The target is the MTTase N-terminal domain of tRNA-2-methylthio-N(6)-dimethylallyladenosine synthase from Aquifex aeolicus.

Target sequence: KKFFIKTFGCQMNFNDSERIRGLLKTIGYEQTDNWEEADLIILNTCTIREKPDQKVLSHLGEYKKIKEKNPKALIAVAGCLAQRTGWELVKKAPVIDIMFSSFNMHQLPELINQAQA

Starting minibinder sequence: SIREVIRLFRIFLNFSLRSAEARRRANRAFNRAEGDDDEQIDVAEDQLDNLTEEQQDIFLEFLEEEREEASGRERRLYSKAIRRFRRFRRRRQ

Here is the predicted structure of the unmutated complex.
Amino acid sequence: KKFFIKTFGCQMNFNDSERIRGLLKTIGYEQTDNWEEADLIILNTCTIREKPDQKVLSHLGEYKKIKEKNPKALIAVAGCLAQRTGWELVKKAPVIDIMFSSFNMHQLPELINQAQA
Amino acid sequence: SIREVIRLFRIFLNFSLRSAEARRRANRAFNRAEGDDDEQIDVAEDQLDNLTEEQQDIFLEFLEEEREEASGRERRLYSKAIRRFRRFRRRRQ
């Protein structure tokens, strides 16, 4: 299984991306630099500014094409999200399979298992 | 569709619930109700207790929006869900 991670914005997001990489490696994922090869795509973004980031939506539009060739591929969005912003993002991008924040990031393996069920 | 709304609600719950046990219980309940829209709505109602009033309002607003775009059986399912969730809210006041 391969994962691709796209990290947006601040230094805190880059630190979170390192933690995400570590967690995914413990459950057998290998990192790829080519999203087209991935079984899991993660967008690590900061959307706490009270509205969905247009860069996130644009990248989701690009990455969702992976599901045409690999319907089991998962797309996850991580970041510090306000509750209303999270709902609005999921409504605008129903391709999202998983959404998590820094406070429940350690539970990512469980979230992956749930999304695969 | 109601199935898509339930899928989105589950993503929201995984984001919102802090307890791993609460998430596992919710996910098992939804999995057992797979294929049965009425049971899925029952499970969703049970999860409202784990949400804040603001989170419940956001979900109700979403259900109302989806009902306005739905017709026939799906519209009736949305109406039923909205009535049940509003009744839940009155009991918790």

Every structure and every change in binding described here is a computer prediction rather than a measurement.

Problem 1. In the starting binder, the first parent sequence, R7 on helix 1 hydrogen-bonds to the backbone of target P94 and I96. S16 on the same helix bonds to target Q83, and N27 on helix 2 to target Q114. What do the mutations R7T, S16L and N27F do together?

Solution. Computed binding goes down, and the parent stays. The candidate has no reliable pose. Threonine probably lacks arginine's reach, and the other two new side chains cannot hydrogen-bond, but the three effects cannot be separated.

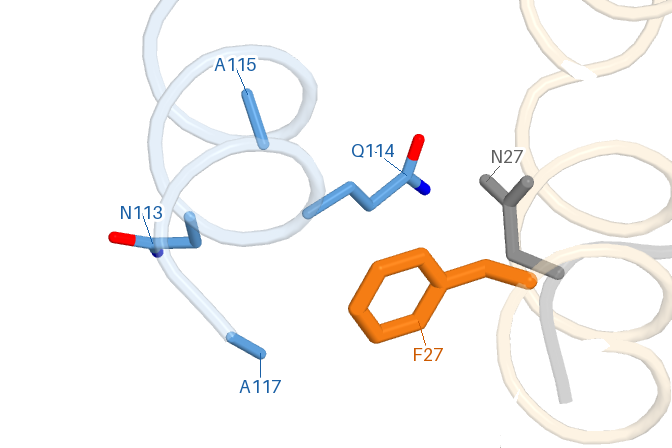
N27F near target Q114, with the old side chain gray, the new one orange and target residues blue. Here and below, any dashes link polar atoms that lie close in one sampled model; the text goes by what most predictions agree on, which may be fewer bonds.

Problem 2. Binder I58, on helix 4, rests against target R84 and W87. How does I58Q fare?

Solution. The mutation sends computed binding down and is dropped. The binder's placement becomes uncertain. A polar amide is probably a poor substitute for a branched hydrocarbon beside the tryptophan ring.

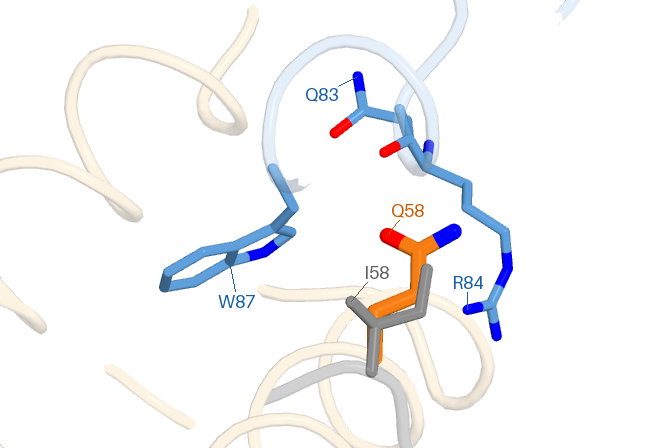
I58Q laid onto the parent's pose, with target Q83, R84 and W87.

Problem 3. Binder I11 on helix 1 lies against target D97 and M99, while R24 on helix 2 forms a salt bridge with target E110. What follows from I11A with R24N?

Solution. Computed binding goes down, so neither is kept. No dependable complex emerges. Alanine removes nonpolar bulk and asparagine removes a positive charge, and either loss could be responsible.

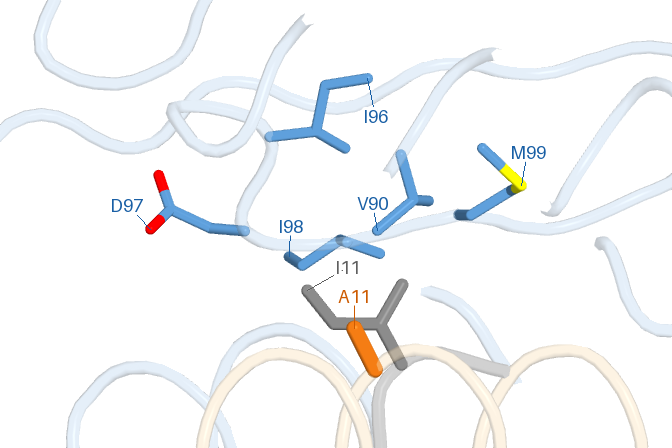
I11A with target V90, I96, D97 and M99.

Problem 4. Binder L8 on helix 1 touches target V90 and P94, and Q55 on helix 4 hydrogen-bonds to target Q83. What happens with L8Q and Q55E?

Solution. Computed binding goes up, and this candidate becomes the parent sequence. Q8 still touches target V90 and adds a hydrogen bond to its backbone. E55 stays against target Q83 without the hydrogen bond, and binder F15 and S16 lose their contacts with that residue. Binder R23 gains contact with target L111. Glutamine may suit position 8 because it can both pack and satisfy an exposed backbone group, though neither mutation is tested alone.

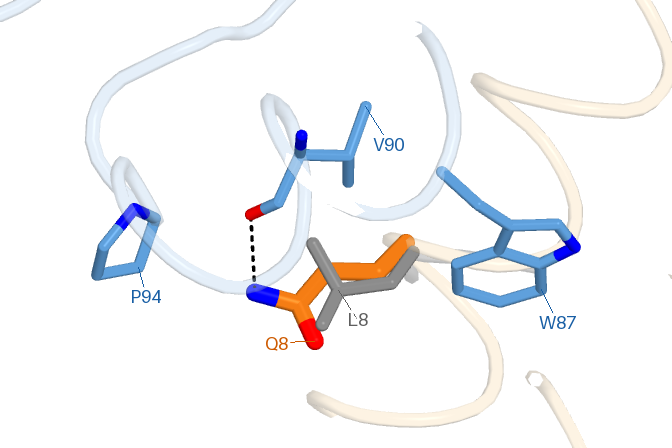
L8Q with target W87, V90 and P94.

Problem 5. Binder F12 on helix 1 sits against target Q83 and W87, and R24 pairs with target E110. What is the effect of F12Y plus R24D?

Solution. Computed binding holds about level, and the parent is retained. Y12 meets target G86 and W87. D24 puts a negative charge beside the negative target E110, and binder N27 stops packing against target Q114. Both mutations could be neutral, or a gain from one could cancel a cost from the other.

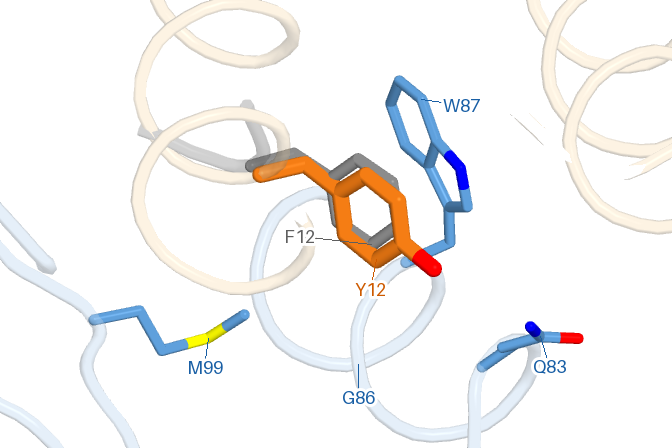
F12Y with target Q83, G86 and W87.

Problem 6. Binder I11 now contacts target I96 and D97, and I58 contacts target R84 and W87. Which way do I11N and I58F move the prediction?

Solution. Computed binding goes far down, and the candidate is discarded. With no trustworthy pose, the reasons are tentative: asparagine may be too polar for position 11, and phenylalanine too bulky for position 58.

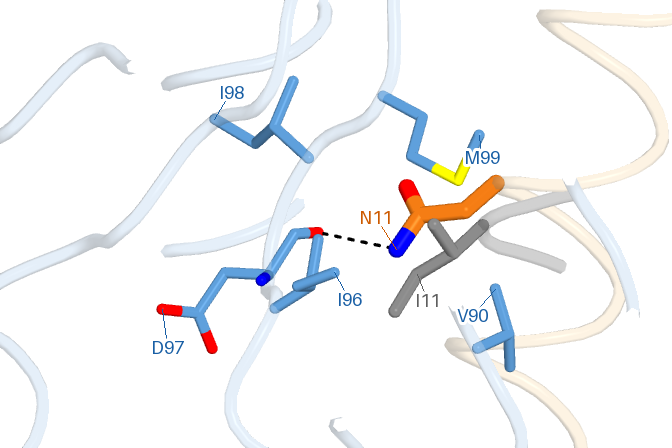
I11N with target I96, D97 and M99.

Problem 7. Binder R7 donates hydrogen bonds to the target backbone at P94 and I96. What does R7D do alone?

Solution. It takes computed binding sharply down, so R7 stays. The binder cannot be placed with confidence. Aspartate is short, cannot donate to backbone carbonyls and would bring negative charge near target D97, all plausible contributors.

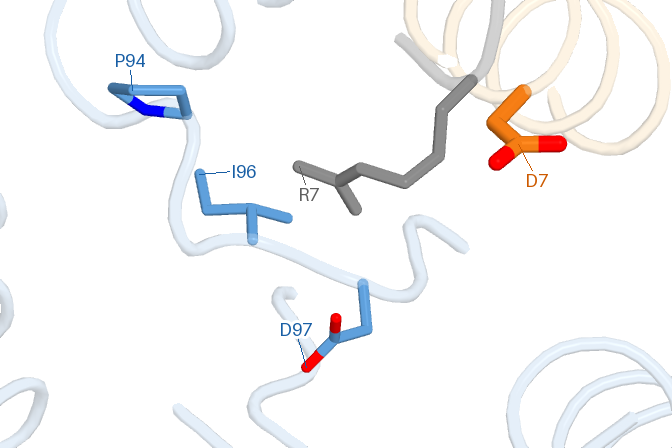
R7D with target P94, I96 and D97.

Problem 8. Binder F15 on helix 1 nestles among target L81, M99, F100 and S101, while T52, in a binder loop, only grazes target Q83. How do F15Y and T52S compare with the parent?

Solution. Computed binding goes up, and both are carried forward. Y15 keeps the ring contacts with target M99, F100 and S101 and hydrogen-bonds to the backbone of target G79 and L81. S52 remains at the margin of target Q83. The tyrosine hydroxyl is the likelier cause, since it adds a polar anchor while preserving the ring, but this pair does not isolate it.

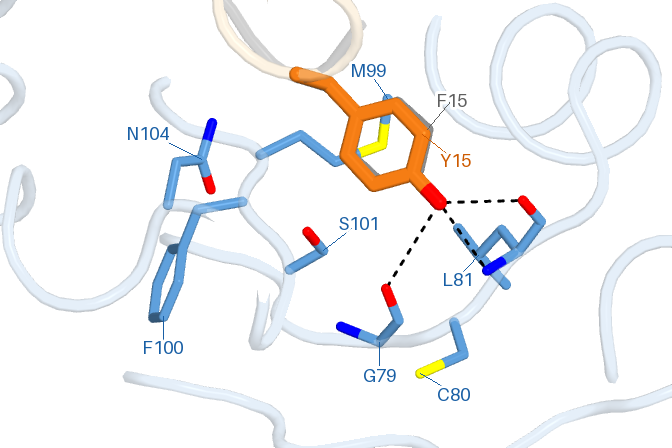
F15Y with target G79, L81, M99, F100 and S101.

Problem 9. Binder I2 on helix 1 has no lasting contact with the target, and R18, in the following loop, leans on target F103. What comes of I2N with R18P?

Solution. Computed binding goes down steeply, and the parent stands. No convincing pose is found. Proline may forfeit the contact with target F103 or constrain the loop, while I2N might disturb the binder's own fold.

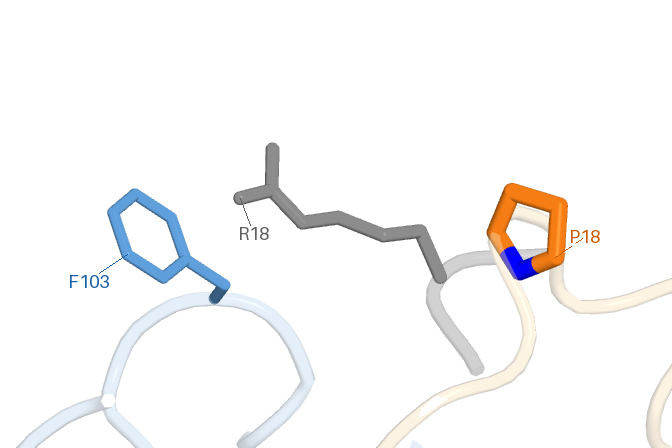
R18P beside target F103.

Problem 10. Binder R18 still leans on target F103. What if R18P is the only mutation?

Solution. Computed binding again goes down, though less severely, and R18 is kept. P18 makes no consistent target contact, although binder I11 gains one with target M99. Arginine's long side chain probably covers the aromatic ring in a way proline cannot. The larger drop in Problem 9 suggests that I2N adds a cost there, which interface contacts do not explain.

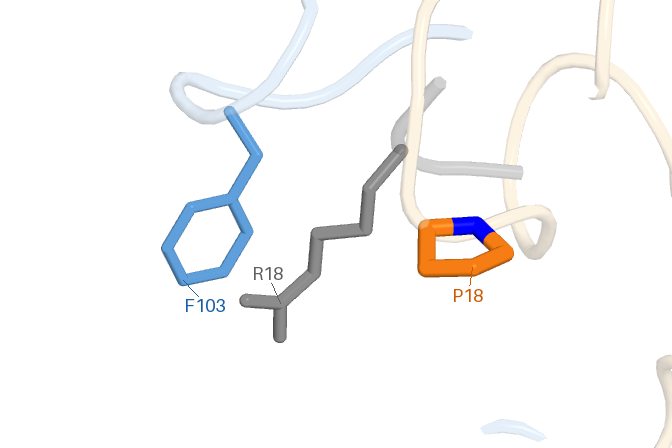
R18P as a single mutation, with target F103.

Problem 11. On binder helix 4, E55 touches target Q83 and, in this parent, hydrogen-bonds to it. F62 lies against target W87 and K91. What do E55I and F62M bring?

Solution. The pair moves computed binding down and is set aside. I55 touches target Q83 and R84 without a hydrogen bond, and M62 keeps both of phenylalanine's partners. Target R84 switches its salt bridge from binder E61 to E54, while binder F9 and I58 lose contact with target W87 and Q83 respectively. The lost hydrogen bond or looser packing could explain the decline.

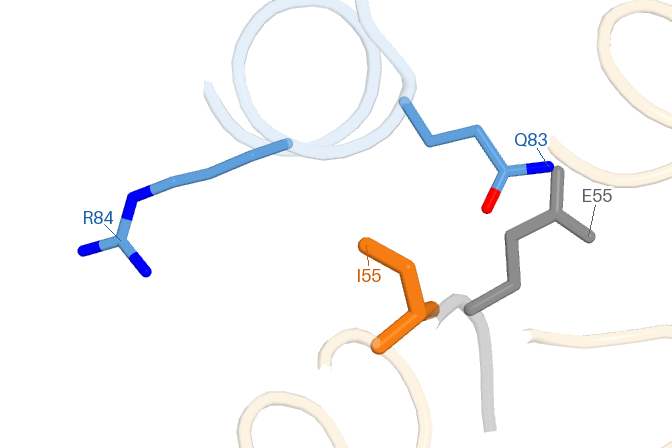
E55I with target Q83 and R84.

Problem 12. Binder F12 still sits against target Q83 and W87. How does F12Y perform by itself?

Solution. Computed binding goes up, giving a new parent sequence. Y12 settles against target G86 and W87. Binder I11 gains contact with target I96, and the backbones of binder Y15 and L17 hydrogen-bond to target N104. The new hydroxyl has no evident bonding partner, so the benefit may come from better seating of helix 1. R24D may have masked this gain in Problem 5, although the parent has changed since then.

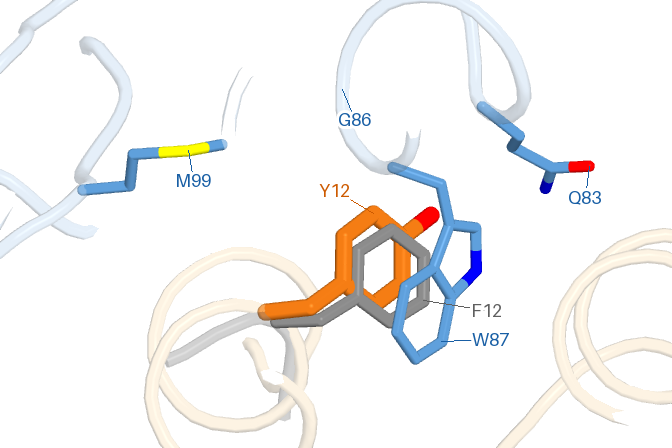
F12Y as a single mutation, with target Q83, G86 and W87.

Problem 13. Binder R23 on helix 2 hydrogen-bonds to target Q107 and forms a salt bridge with target E110, packing against both. What does R23M do?

Solution. Computed binding goes up, and M23 joins the parent. Methionine gives up both polar interactions and lies against target Q107 and L111. A flexible nonpolar chain probably suits the leucine surface, and exposed salt bridges often contribute little because water competes for the charges.

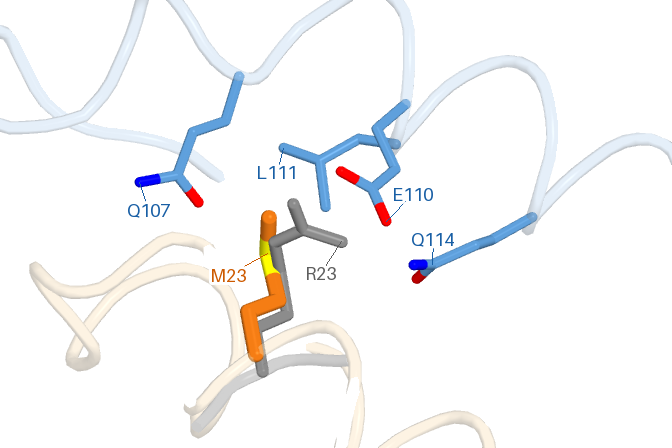
R23M with target Q107, E110 and L111.

Problem 14. Binder A20 on helix 2 touches target Q107, Q47 on helix 3 has no regular target partner, and E66 on helix 4 just brushes target K91. What results from A20G, Q47N and E66D?

Solution. Together they move computed binding up, and all three are kept. D66 forms a salt bridge with target K91, replacing the one from binder E65. G20 hardly reaches target Q107, and N47 still lacks a partner. Binder I11 gains contact with target V90, E54 meets target Q83, and the backbone of E55 bonds to target W87. The new charge pairing may seat helix 4 more favorably, but no single mutation can be credited.

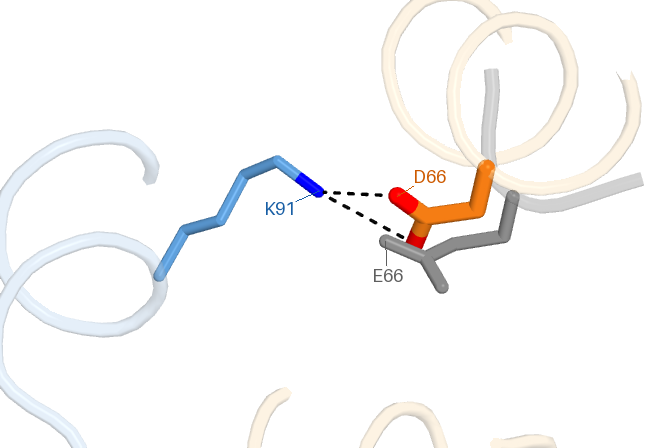
E66D beside target K91.

Problem 15. Binder F62 now spans target W87, E88 and K91. How does the prediction respond to F62R?

Solution. Computed binding goes down, so F62 remains. R62 retains only target K91, placing two positive charges together. The contacts just gained by binder I11, E54 and E55 disappear, although Q8, F9 and E65 recover earlier ones. Charge repulsion and the loss of aromatic packing against target W87 are the likely costs.

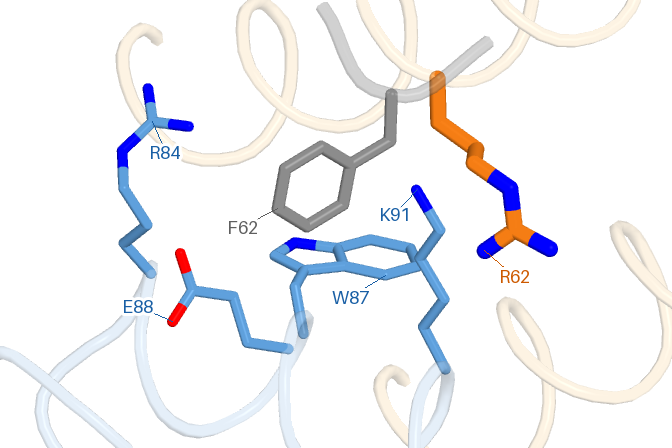
F62R with target W87, E88 and K91.

Problem 16. Binder Y12 covers target G86 and W87, and E54 on helix 4 touches target Q83. What happens with Y12N and E54W?

Solution. Computed binding goes down by a wide margin, and both are rejected. N12 keeps target W87 but loses G86, W54 only skims target R84, and the backbone bond from binder E55 to target W87 is gone. Asparagine may be too small to replace the ring, though the bulky tryptophan could also contribute.

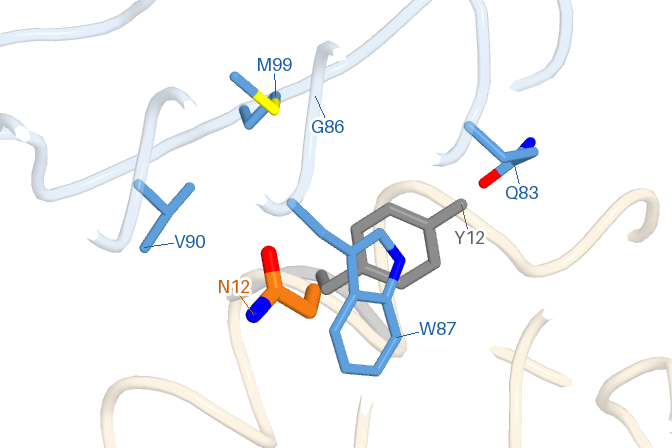
Y12N with target Q83, G86 and W87.

Problem 17. Binder F9 on helix 1 lightly touches target W87, loop residue L17 bonds through its backbone to target N104, and E54 meets target Q83. What do F9L, L17I and E54L do?

Solution. They send computed binding far down, leaving the parent unchanged. The pose is too uncertain for contacts to explain why. Isoleucine branches close to the backbone and might distort the loop, but either leucine substitution could matter too.

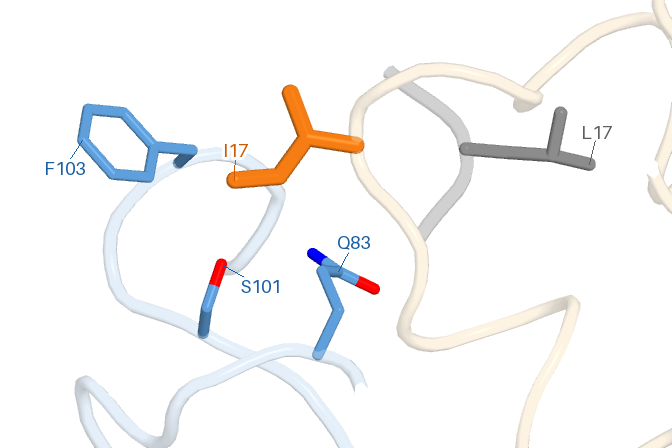
L17I with target Q83, S101 and F103.

Problem 18. Binder Y12 rests on target G86 and W87, Y15 bonds to the backbone of target L81, and S52 now hydrogen-bonds to target Q83. How does a candidate with Y12A, Y15F and S52T fare?

Solution. Computed binding goes down heavily, and none is adopted. A12 touches only target W87. F15 still packs in its pocket but lacks the hydrogen bonds to target L81 and N104, and T52 has no stable target contact. Binder helix 4 loses several contacts with target Q83 and W87, although binder S16 regains its bond to target Q83. The result fits a role for both tyrosines, without separating them from S52T.

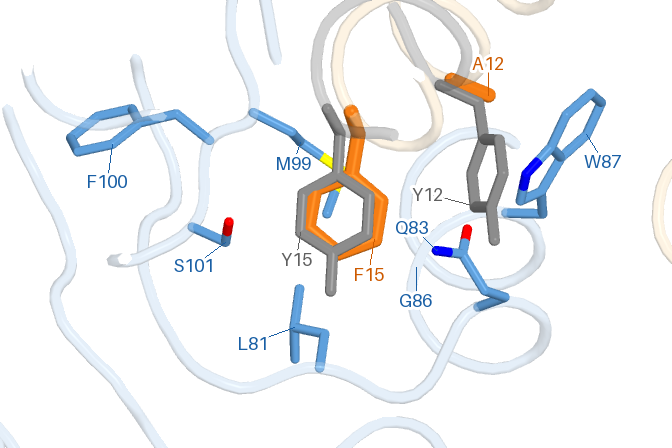
Y15F and Y12A with target L81, G86, W87, M99 and F100.

Problem 19. Binder Q8 lies against target V90 and K91, loop residue L51 is at the edge of target W87, and I58 touches target Q83, R84 and W87. What is the effect of Q8M, L51E and I58Q?

Solution. Computed binding goes sharply down, and the parent is kept. No credible arrangement is predicted. I58Q is unfavorable alone in Problem 2 and probably contributes here, while a new charge near target W87 or the loss of the amide at binder position 8 may add to the cost.

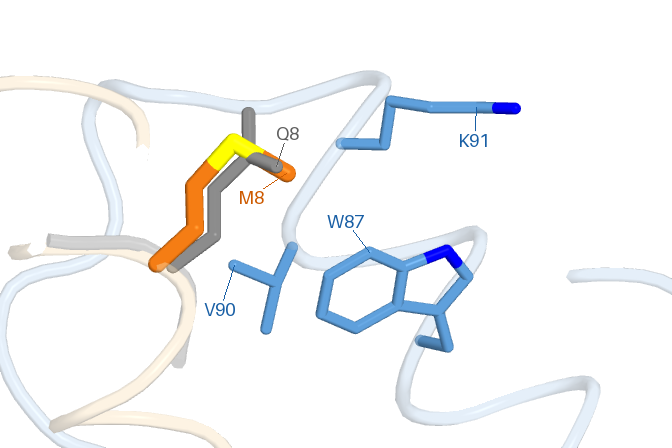
Q8M with target W87, V90 and K91.

The best design overall is the candidate from Problem 14, carrying L8Q, F12Y, F15Y, A20G, R23M, Q47N, T52S, Q55E and E66D. Its computed binding is far above that of the start, and its interface is predicted with confidence.

Final sequence: SIREVIRQFRIYLNYSLRSGEAMRRANRAFNRAEGDDDEQIDVAEDNLDNLSEEEQDIFLEFLEEDREEASGRERRLYSKAIRRFRRFRRRRQ

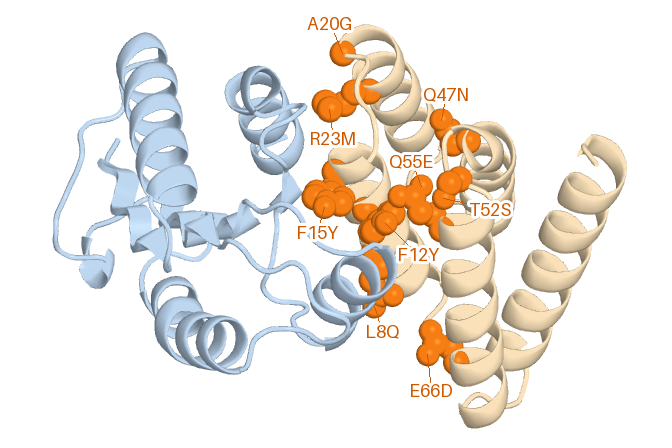
The final complex, with the target pale blue, the binder pale orange and side chains that differ from the start as orange spheres.

The predictions favor a binder that holds this target mainly through helices 1 and 4. On helix 1, they favor arginine at position 7 to reach the target backbone at P94 and I96 and pair with target D97, and a nonpolar side chain such as isoleucine at 11 against target V90, I96 and M99. Tyrosine is preferred at 12, over target G86 and W87. Tyrosine at 15, bonding to the backbone of target L81, and glutamine at 8, beside target V90, are also favored, though only in combination with other mutations.

On helix 4, the favored pattern is nonpolar I58, F59 and F62 around target W87, flanked by E55 at target Q83 and by acidic residues at 61 and 66 facing target R84 and K91. Elsewhere, the predictions prefer binder R18 against target F103 and methionine at 23 against target Q107 and L111. They disfavor aspartate at 7, proline at 18, glutamine at 58 and arginine at 62. Less directly, they also argue against small or polar replacements for binder I11, removal of the ring at 12, and a negative charge at 24 beside target E110.